Biochemist: The target is an antitoxin Xre-like helix-turn-helix domain-containing protein from Pseudomonas aeruginosa: MSALIKERPSADAVLAKAVLAAREQLGLTQLELAGIVGVDRSAISRWKTQGLRVDSKTGELALLLVRVYRALYALFGGPDQCLDRRQQLHFVG

The starting nanobody, numbered sequentially along its chain, is: QVQLQESGGGLVQAGGSLRLSCAASGSITPLDITTWYRQAPGKQREWVATMLLGMFKDYASSVEGRFTLSRDNAKNTVYLQMNSLKPEDTAVYYCNLYYRGRSYWGQGTQVTVSS

Backbone model:
């Protein structure tokens, strides 16, 4: 791996993967996600290679979003059923 | 104040198994982000595995398929099940907890894998 971390096997990388998965499953655009966590959209594009620092304000907001997704996942039984929540039948928020 | 205690290390033959435990003291309930690192003598500390919110798990490529994370929320404990151990897994294993803006570390547990 070069000086730039393109693949980060770390807690920061796991948080980035988690929030991007939550974004996709909740049907958010990158722009909407950026607004939620208080960053420019370009910062989100860099998360895939640089991770999202767990010890940052952005990281705390991202973790909160992932908690929402986890709660929906628990209520509706998995990722496939979470996709149905975009039809309002399974998503309360 | 959170304190972490690792346990379950020891000496084991190659091909064997160990289960490491990381117990968090105090009244904190969520194990938001728990990470295992390891450090062999003379080497830099290396990431082993992370579990986020009991749901998202990822592993270093060198341990994937052999190590498995789990947790017991009632006991505030995270486990690392280590199977098919190799001599190169010999290291001090450290548990890290990130919770509400703070990072907490245990003192480490020694794992030694003999050939």

Structural biologist: All the structures and binding effects here are computed, not measured in a laboratory.

Biochemist: What happens in the first trial, I33E/G101V?

Structural biologist: The binder's Ile33, in CDR1, rests against target Val54 and Leu63, while Gly101 in CDR3 grazes target Glu60. The pair is predicted to be strongly deleterious, leaving no reliable pose. A charge against hydrophobic side chains is a plausible cause, but this trial cannot separate the substitutions.

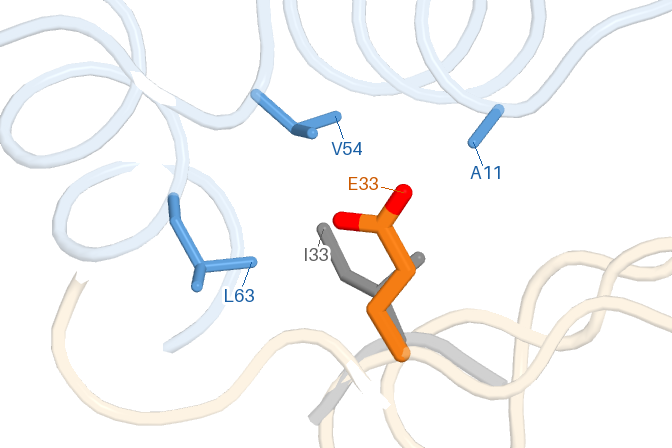
I33E near target Ala11, Val54 and Leu63, overlaid on the earlier pose, with the old side chain gray, the new one orange and target residues blue. In every panel, a dashed line is a polar contact in that particular model; only those that persist from model to model count as bonds in the text.

Biochemist: And D32Y/T35N, both in CDR1?

Structural biologist: The binder's Asp32 forms a salt bridge with target Arg67, and Thr35 only brushes target Ala11. The modelled interface deteriorates sharply, and the binder cannot be placed with confidence. Tyrosine cannot supply the negative charge, though Asn35 may share the blame.

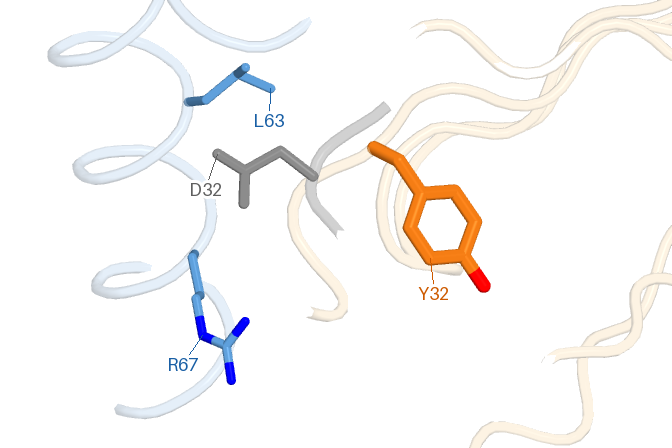
D32Y with target Leu63 and Arg67.

Biochemist: What about T35Y alone?

Structural biologist: Replacing that threonine, at the edge of target Ala11, is predicted to weaken binding. No dependable pose emerges. There may be too little room for a ring, but there are no contacts to confirm that.

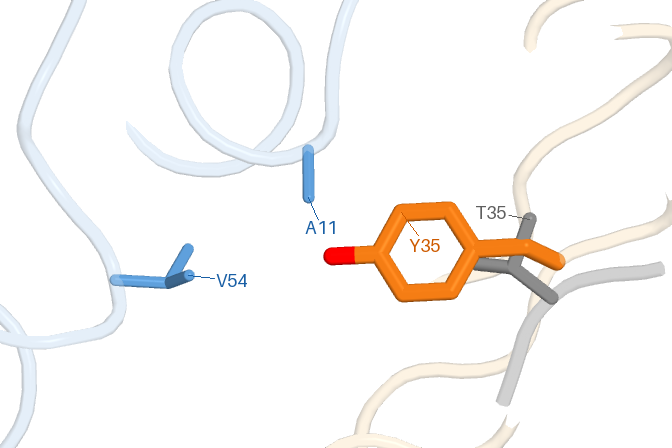
T35Y beside target Ala11 and Val54.

Biochemist: How does S103Y fare in CDR3?

Structural biologist: The binder's Ser103 has no consistent contact with the target. The substitution is predicted to be beneficial, and this design becomes the running best. Tyr103 lies against target Asp55, and the binder's Tyr98 gains contact with target Glu60. The larger side chain probably spans a gap that serine cannot.

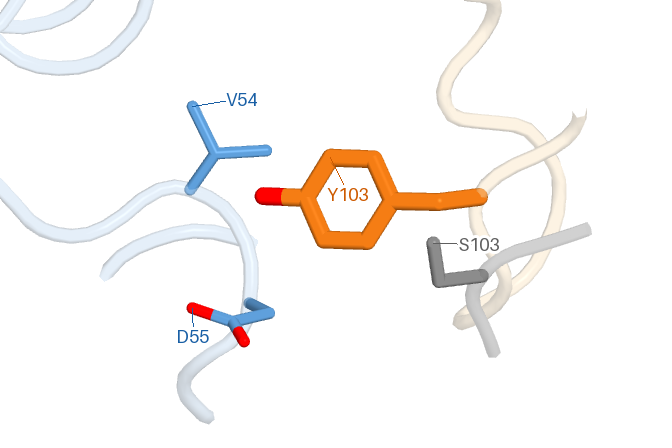
S103Y with target Val54 and Asp55.

Biochemist: With Tyr103 in place, what does D32F do?

Structural biologist: It removes the aspartate paired with target Arg67, and is predicted to weaken binding greatly. No trustworthy pose remains. Here position 32 alone is responsible, presumably through the lost charge, the added bulk or both.

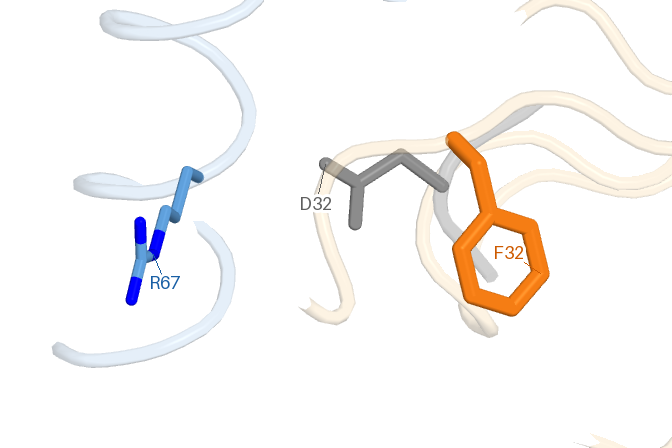
D32F next to target Arg67.

Biochemist: And G101R?

Structural biologist: The binder's Gly101 hardly reaches target Glu60. Arginine is predicted to be neutral, so the running best keeps glycine. The pose moves and Arg101 lies against Glu60 without forming a salt bridge. Bringing opposite charges close is apparently not enough here.

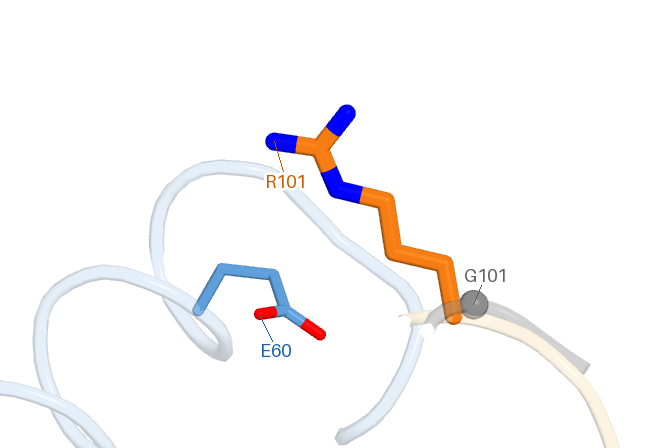
G101R near target Glu60, with the old binder overlaid on the new pose.

Biochemist: What comes of D32W/F56Y?

Structural biologist: Asp32 pairs with target Arg67, and Phe56 in CDR2 nestles against target Ala18, Ala21, Val66 and Tyr69. Together the substitutions are predicted to be highly deleterious, with no credible pose. Another aromatic residue at 32 could account for that, so the effect of the added hydroxyl at 56 stays unknown.

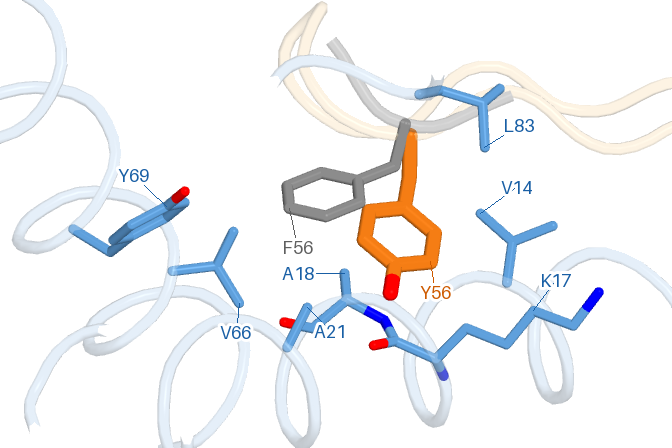
F56Y overlaid on the earlier pose, among target residues including Ala18, Ala21, Val66 and Tyr69.

Biochemist: Suppose I33E comes on its own?

Structural biologist: The isoleucine covering target Val54 and Leu63 is replaced, and the modelled interface deteriorates severely. The binder has no convincing placement, so this substitution does harm without G101V. Burying a carboxylate on that greasy surface would likely strip away its water with nothing in return.

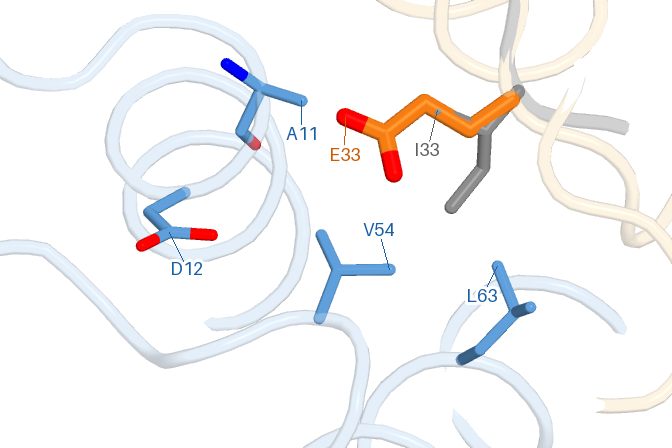
I33E overlaid on the earlier pose, with target Ala11, Asp12, Val54 and Leu63.

Biochemist: What about D58N in CDR2?

Structural biologist: The binder's Asp58 makes a salt bridge with target Lys17. Asparagine is predicted to weaken binding substantially, and no reliable pose is found. The amide cannot form that bridge, but this trial does not tell us whether the missing charge or asparagine itself is the problem.

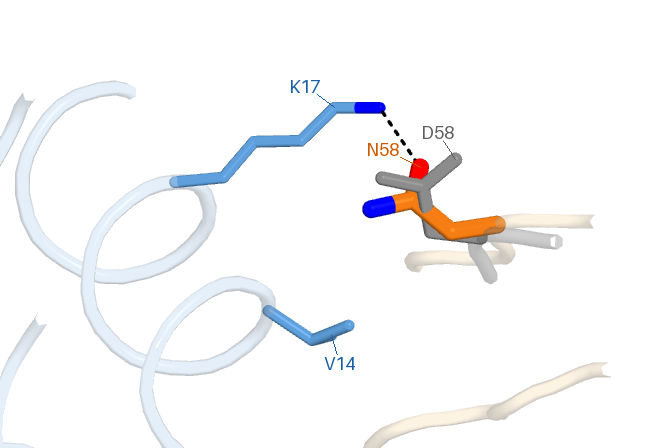
D58N with target Val14 and Lys17.

Biochemist: How does L53G/Y103N turn out?

Structural biologist: Leu53 in CDR2 lies along target Leu63, Val66, Arg67 and Arg70, with a backbone hydrogen bond to Arg70; Tyr103 touches target Asp55. The pair is predicted to be deleterious. Gly53 keeps only the hydrogen bond, and Asn103 makes no lasting contact. As the pose shifts, the binder's Leu31 meets Arg67, but Asp32 loses its salt bridge and Tyr98 leaves target Glu60. Lost packing is the likely cause, though neither substitution can be singled out.

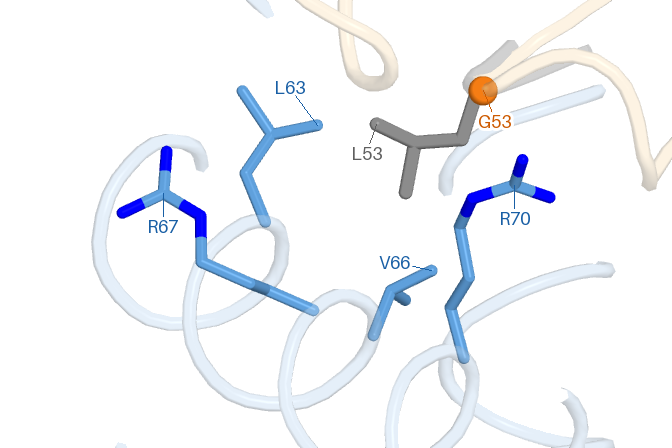
L53G with target Leu63, Val66, Arg67 and Arg70.

Biochemist: And I33W?

Structural biologist: Isoleucine sits on target Val54 and Leu63, and with tryptophan there the modelled interface deteriorates. Trp33 keeps those partners and adds target Ala11 and Leu15. However, the binder's Leu52, Leu53 and Met55 lose contact with target Ala18, Leu63 and Tyr69, respectively. The bulky ring seems to gain its contacts at CDR2's expense.

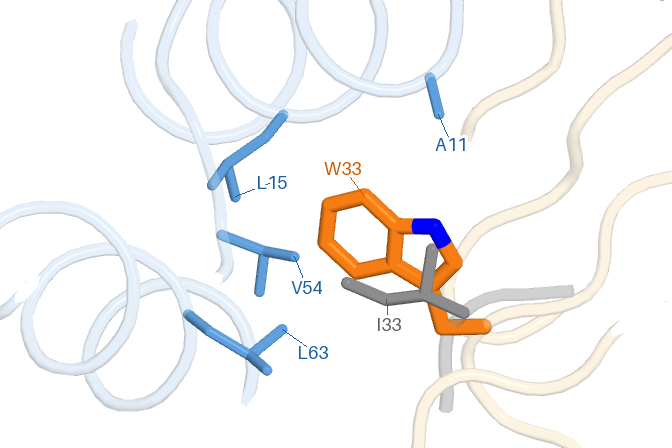
I33W among target Ala11, Leu15, Val54 and Leu63.

Biochemist: What does Y98K do in CDR3?

Structural biologist: In the running best, Tyr98 contacts target Val54, Asp55 and Glu60, and hydrogen-bonds to Glu60. Lysine is predicted to weaken binding. It still touches Val54 and forms a salt bridge with Glu60, but leaves Asp55. The charge pair apparently cannot make up for the ring's broad surface.

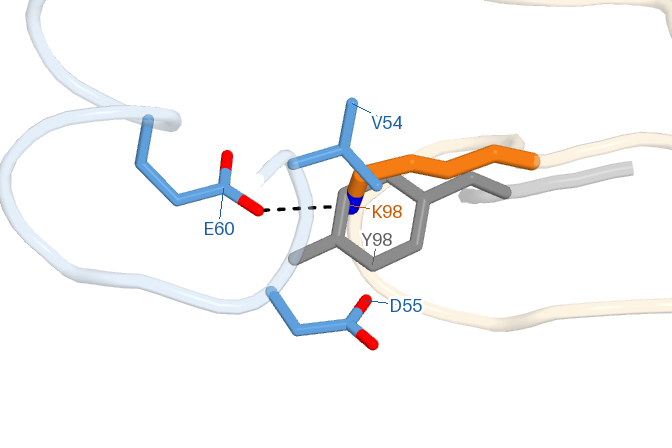
Y98K with target Val54, Asp55 and Glu60.

Biochemist: How about L52M in CDR2?

Structural biologist: Leu52 fits against target Val14, Leu15, Ala18 and Leu63. The substitution is predicted to be deleterious. Methionine trades Val14 for Val66, while the binder's Met55 loses target Tyr69 and Phe56 loses target Ala21. Shape probably matters here, with the longer, unbranched chain unsettling its neighbours.

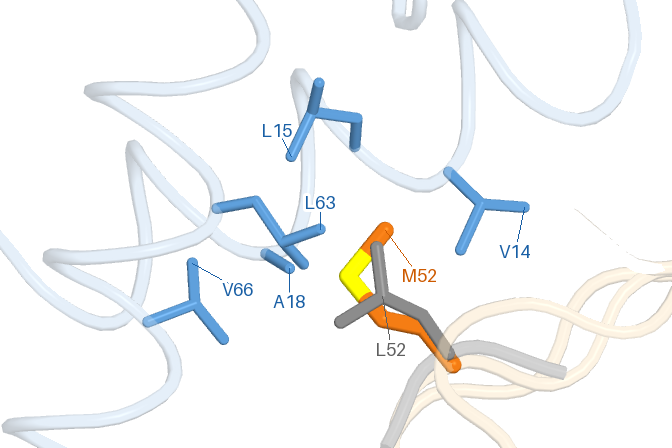
L52M with target Val14, Leu15, Ala18, Leu63 and Val66.

Biochemist: And T50F, in the same loop?

Structural biologist: The binder's Thr50 sits against target Ala11 and Val14. With phenylalanine, the modelled interface deteriorates drastically and no dependable pose is left. The space beside that target helix is probably too tight for a ring.

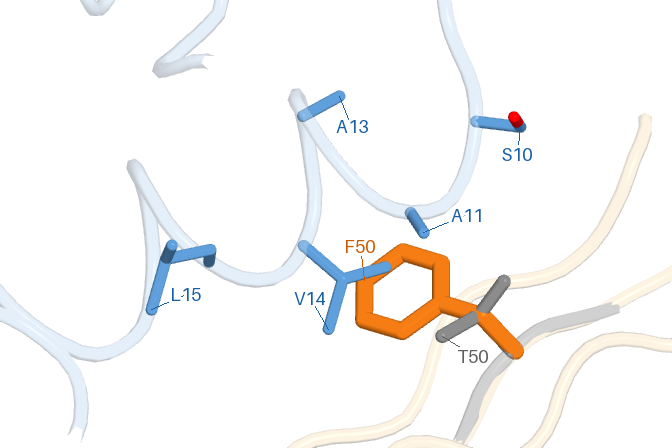
T50F overlaid on the earlier pose, near target Ser10, Ala11, Ala13, Val14 and Leu15.

Biochemist: What happens with P30E in CDR1?

Structural biologist: Pro30 makes no persistent contact with the target. Glutamate is predicted to strengthen binding and joins the running best. The pose adjusts, Glu30 forms a salt bridge with target Arg70, and the binder's Met55 reaches target Phe91. The acid may also offset repulsion between Arg70 and the binder's nearby framework Arg71.

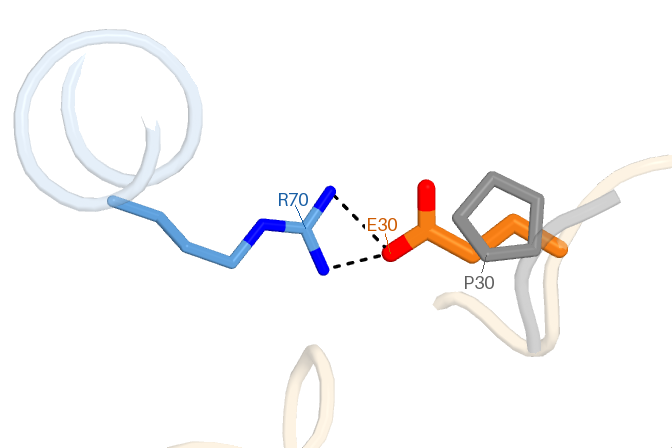
P30E with target Arg70.

Biochemist: On that background, what about L52I/D58G?

Structural biologist: Leu52 touches target Val14, Leu15, Ala18 and Leu63, and Asp58 pairs with target Lys17. The modelled interface improves, and both substitutions are carried forward. Ile52 retains only Val14 and Leu15, and Gly58 just skims Val14. The binder's framework Trp47 gains Val14, while Met55 loses target Phe91. A snugger fit around Val14 might contribute, but the contacts do not really explain the gain, and neither substitution can take sole credit. Despite D58N, the Lys17 bridge appears dispensable in this setting.

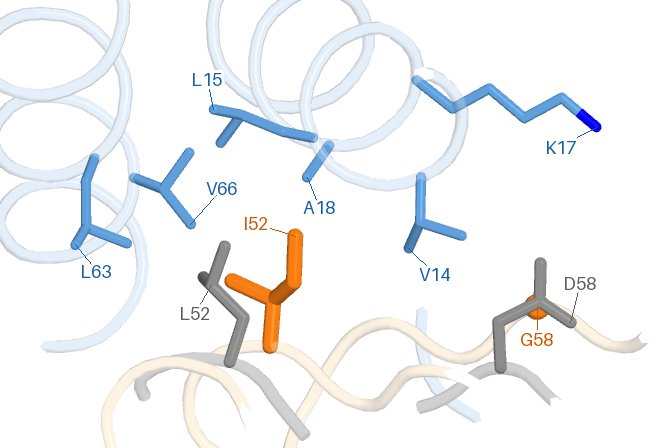
L52I/D58G with target Val14, Leu15, Lys17, Ala18, Leu63 and Val66.

Biochemist: How does M55N fare?

Structural biologist: Met55 in CDR2 stretches across target Tyr69, Arg70 and Tyr73. Asparagine is predicted to be deleterious. It keeps only Arg70, although the shifted pose lets the binder's Glu30 pair with target Arg67. A short, polar side chain likely cannot cover the tyrosine rings as methionine does.

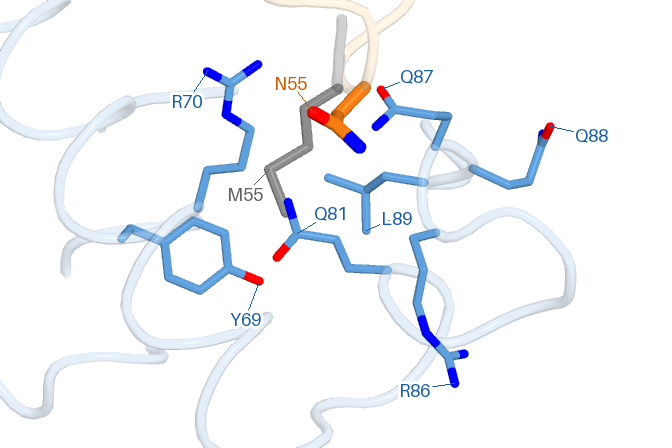
M55N with target Tyr69, Arg70 and nearby residues including Gln81 and Arg86.

Biochemist: And E30L?

Structural biologist: It replaces the glutamate bridged to target Arg70, and is predicted to weaken binding. Leu30 only grazes target Arg67, and the binder's Leu53 no longer packs against Arg70. This suggests that the earlier gain comes from the charge more than from simply removing proline.

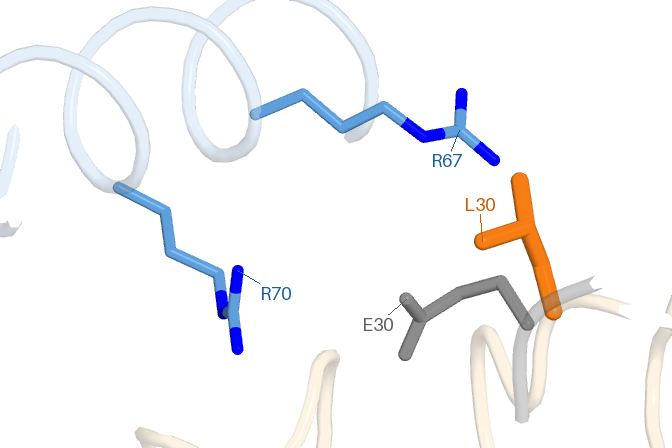
E30L with target Arg67 and Arg70.

Biochemist: What about T50Y?

Structural biologist: The threonine against target Ala11 and Val14 gives way to tyrosine, which is predicted to be strongly deleterious. No credible pose results. As with phenylalanine, crowding is the likeliest reason.

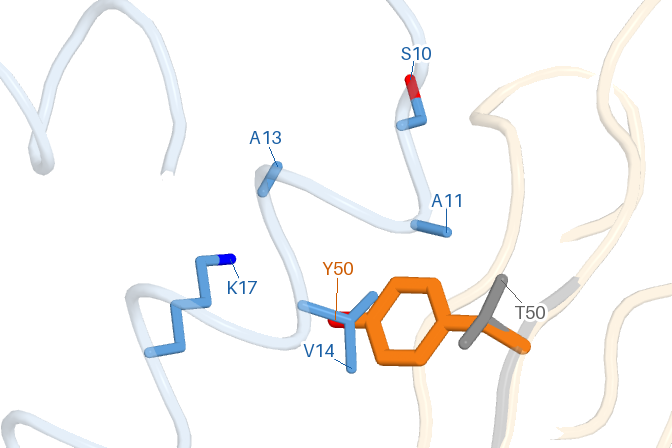
T50Y overlaid on the earlier pose, near target Ser10, Ala11, Ala13, Val14 and Lys17.

Biochemist: Which design is best overall?

Structural biologist: The one carrying P30E/L52I/D58G/S103Y. It has a confidently modelled interface and is predicted to bind much more strongly than the starting nanobody. Its sequence is: QVQLQESGGGLVQAGGSLRLSCAASGSITELDITTWYRQAPGKQREWVATMILGMFKGYASSVEGRFTLSRDNAKNTVYLQMNSLKPEDTAVYYCNLYYRGRYYWGQGTQVTVSS

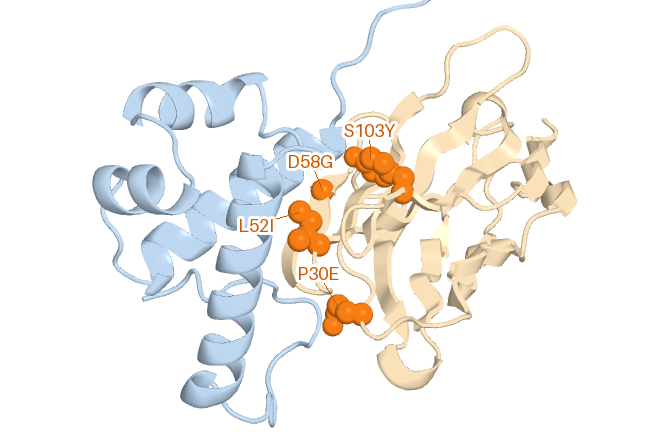
The final complex, with the target pale blue, the binder pale orange and side chains that differ from the start as orange spheres.

Biochemist: So what does this target want from a binder?

Structural biologist: The predictions favor a closely fitted hydrophobic centre with acidic residues beside it. The binder's Ile33 covers target Val54 and Leu63, while a small Thr50 and branched Ile52 meet the helix bearing Ala11, Val14 and Leu15. Ile52 is supported only in combination with Gly58. Leu53, Met55 and Phe56 spread nonpolar side chains over the target helix running from Leu63 to Tyr73, although only Met55 is tested alone.

Around that centre, the predictions favor the binder's Asp32 and Glu30 facing target Arg67 and Arg70, and tyrosines at 98 and 103 lying against the target's Asp55 loop. They disfavor aromatic rings at binder positions 32, 35 and 50, glutamate or tryptophan at 33, leucine at 30, methionine at 52, asparagine at 55 or 58, and lysine at 98. An extra contact or salt bridge seems to help only when the surrounding packing survives.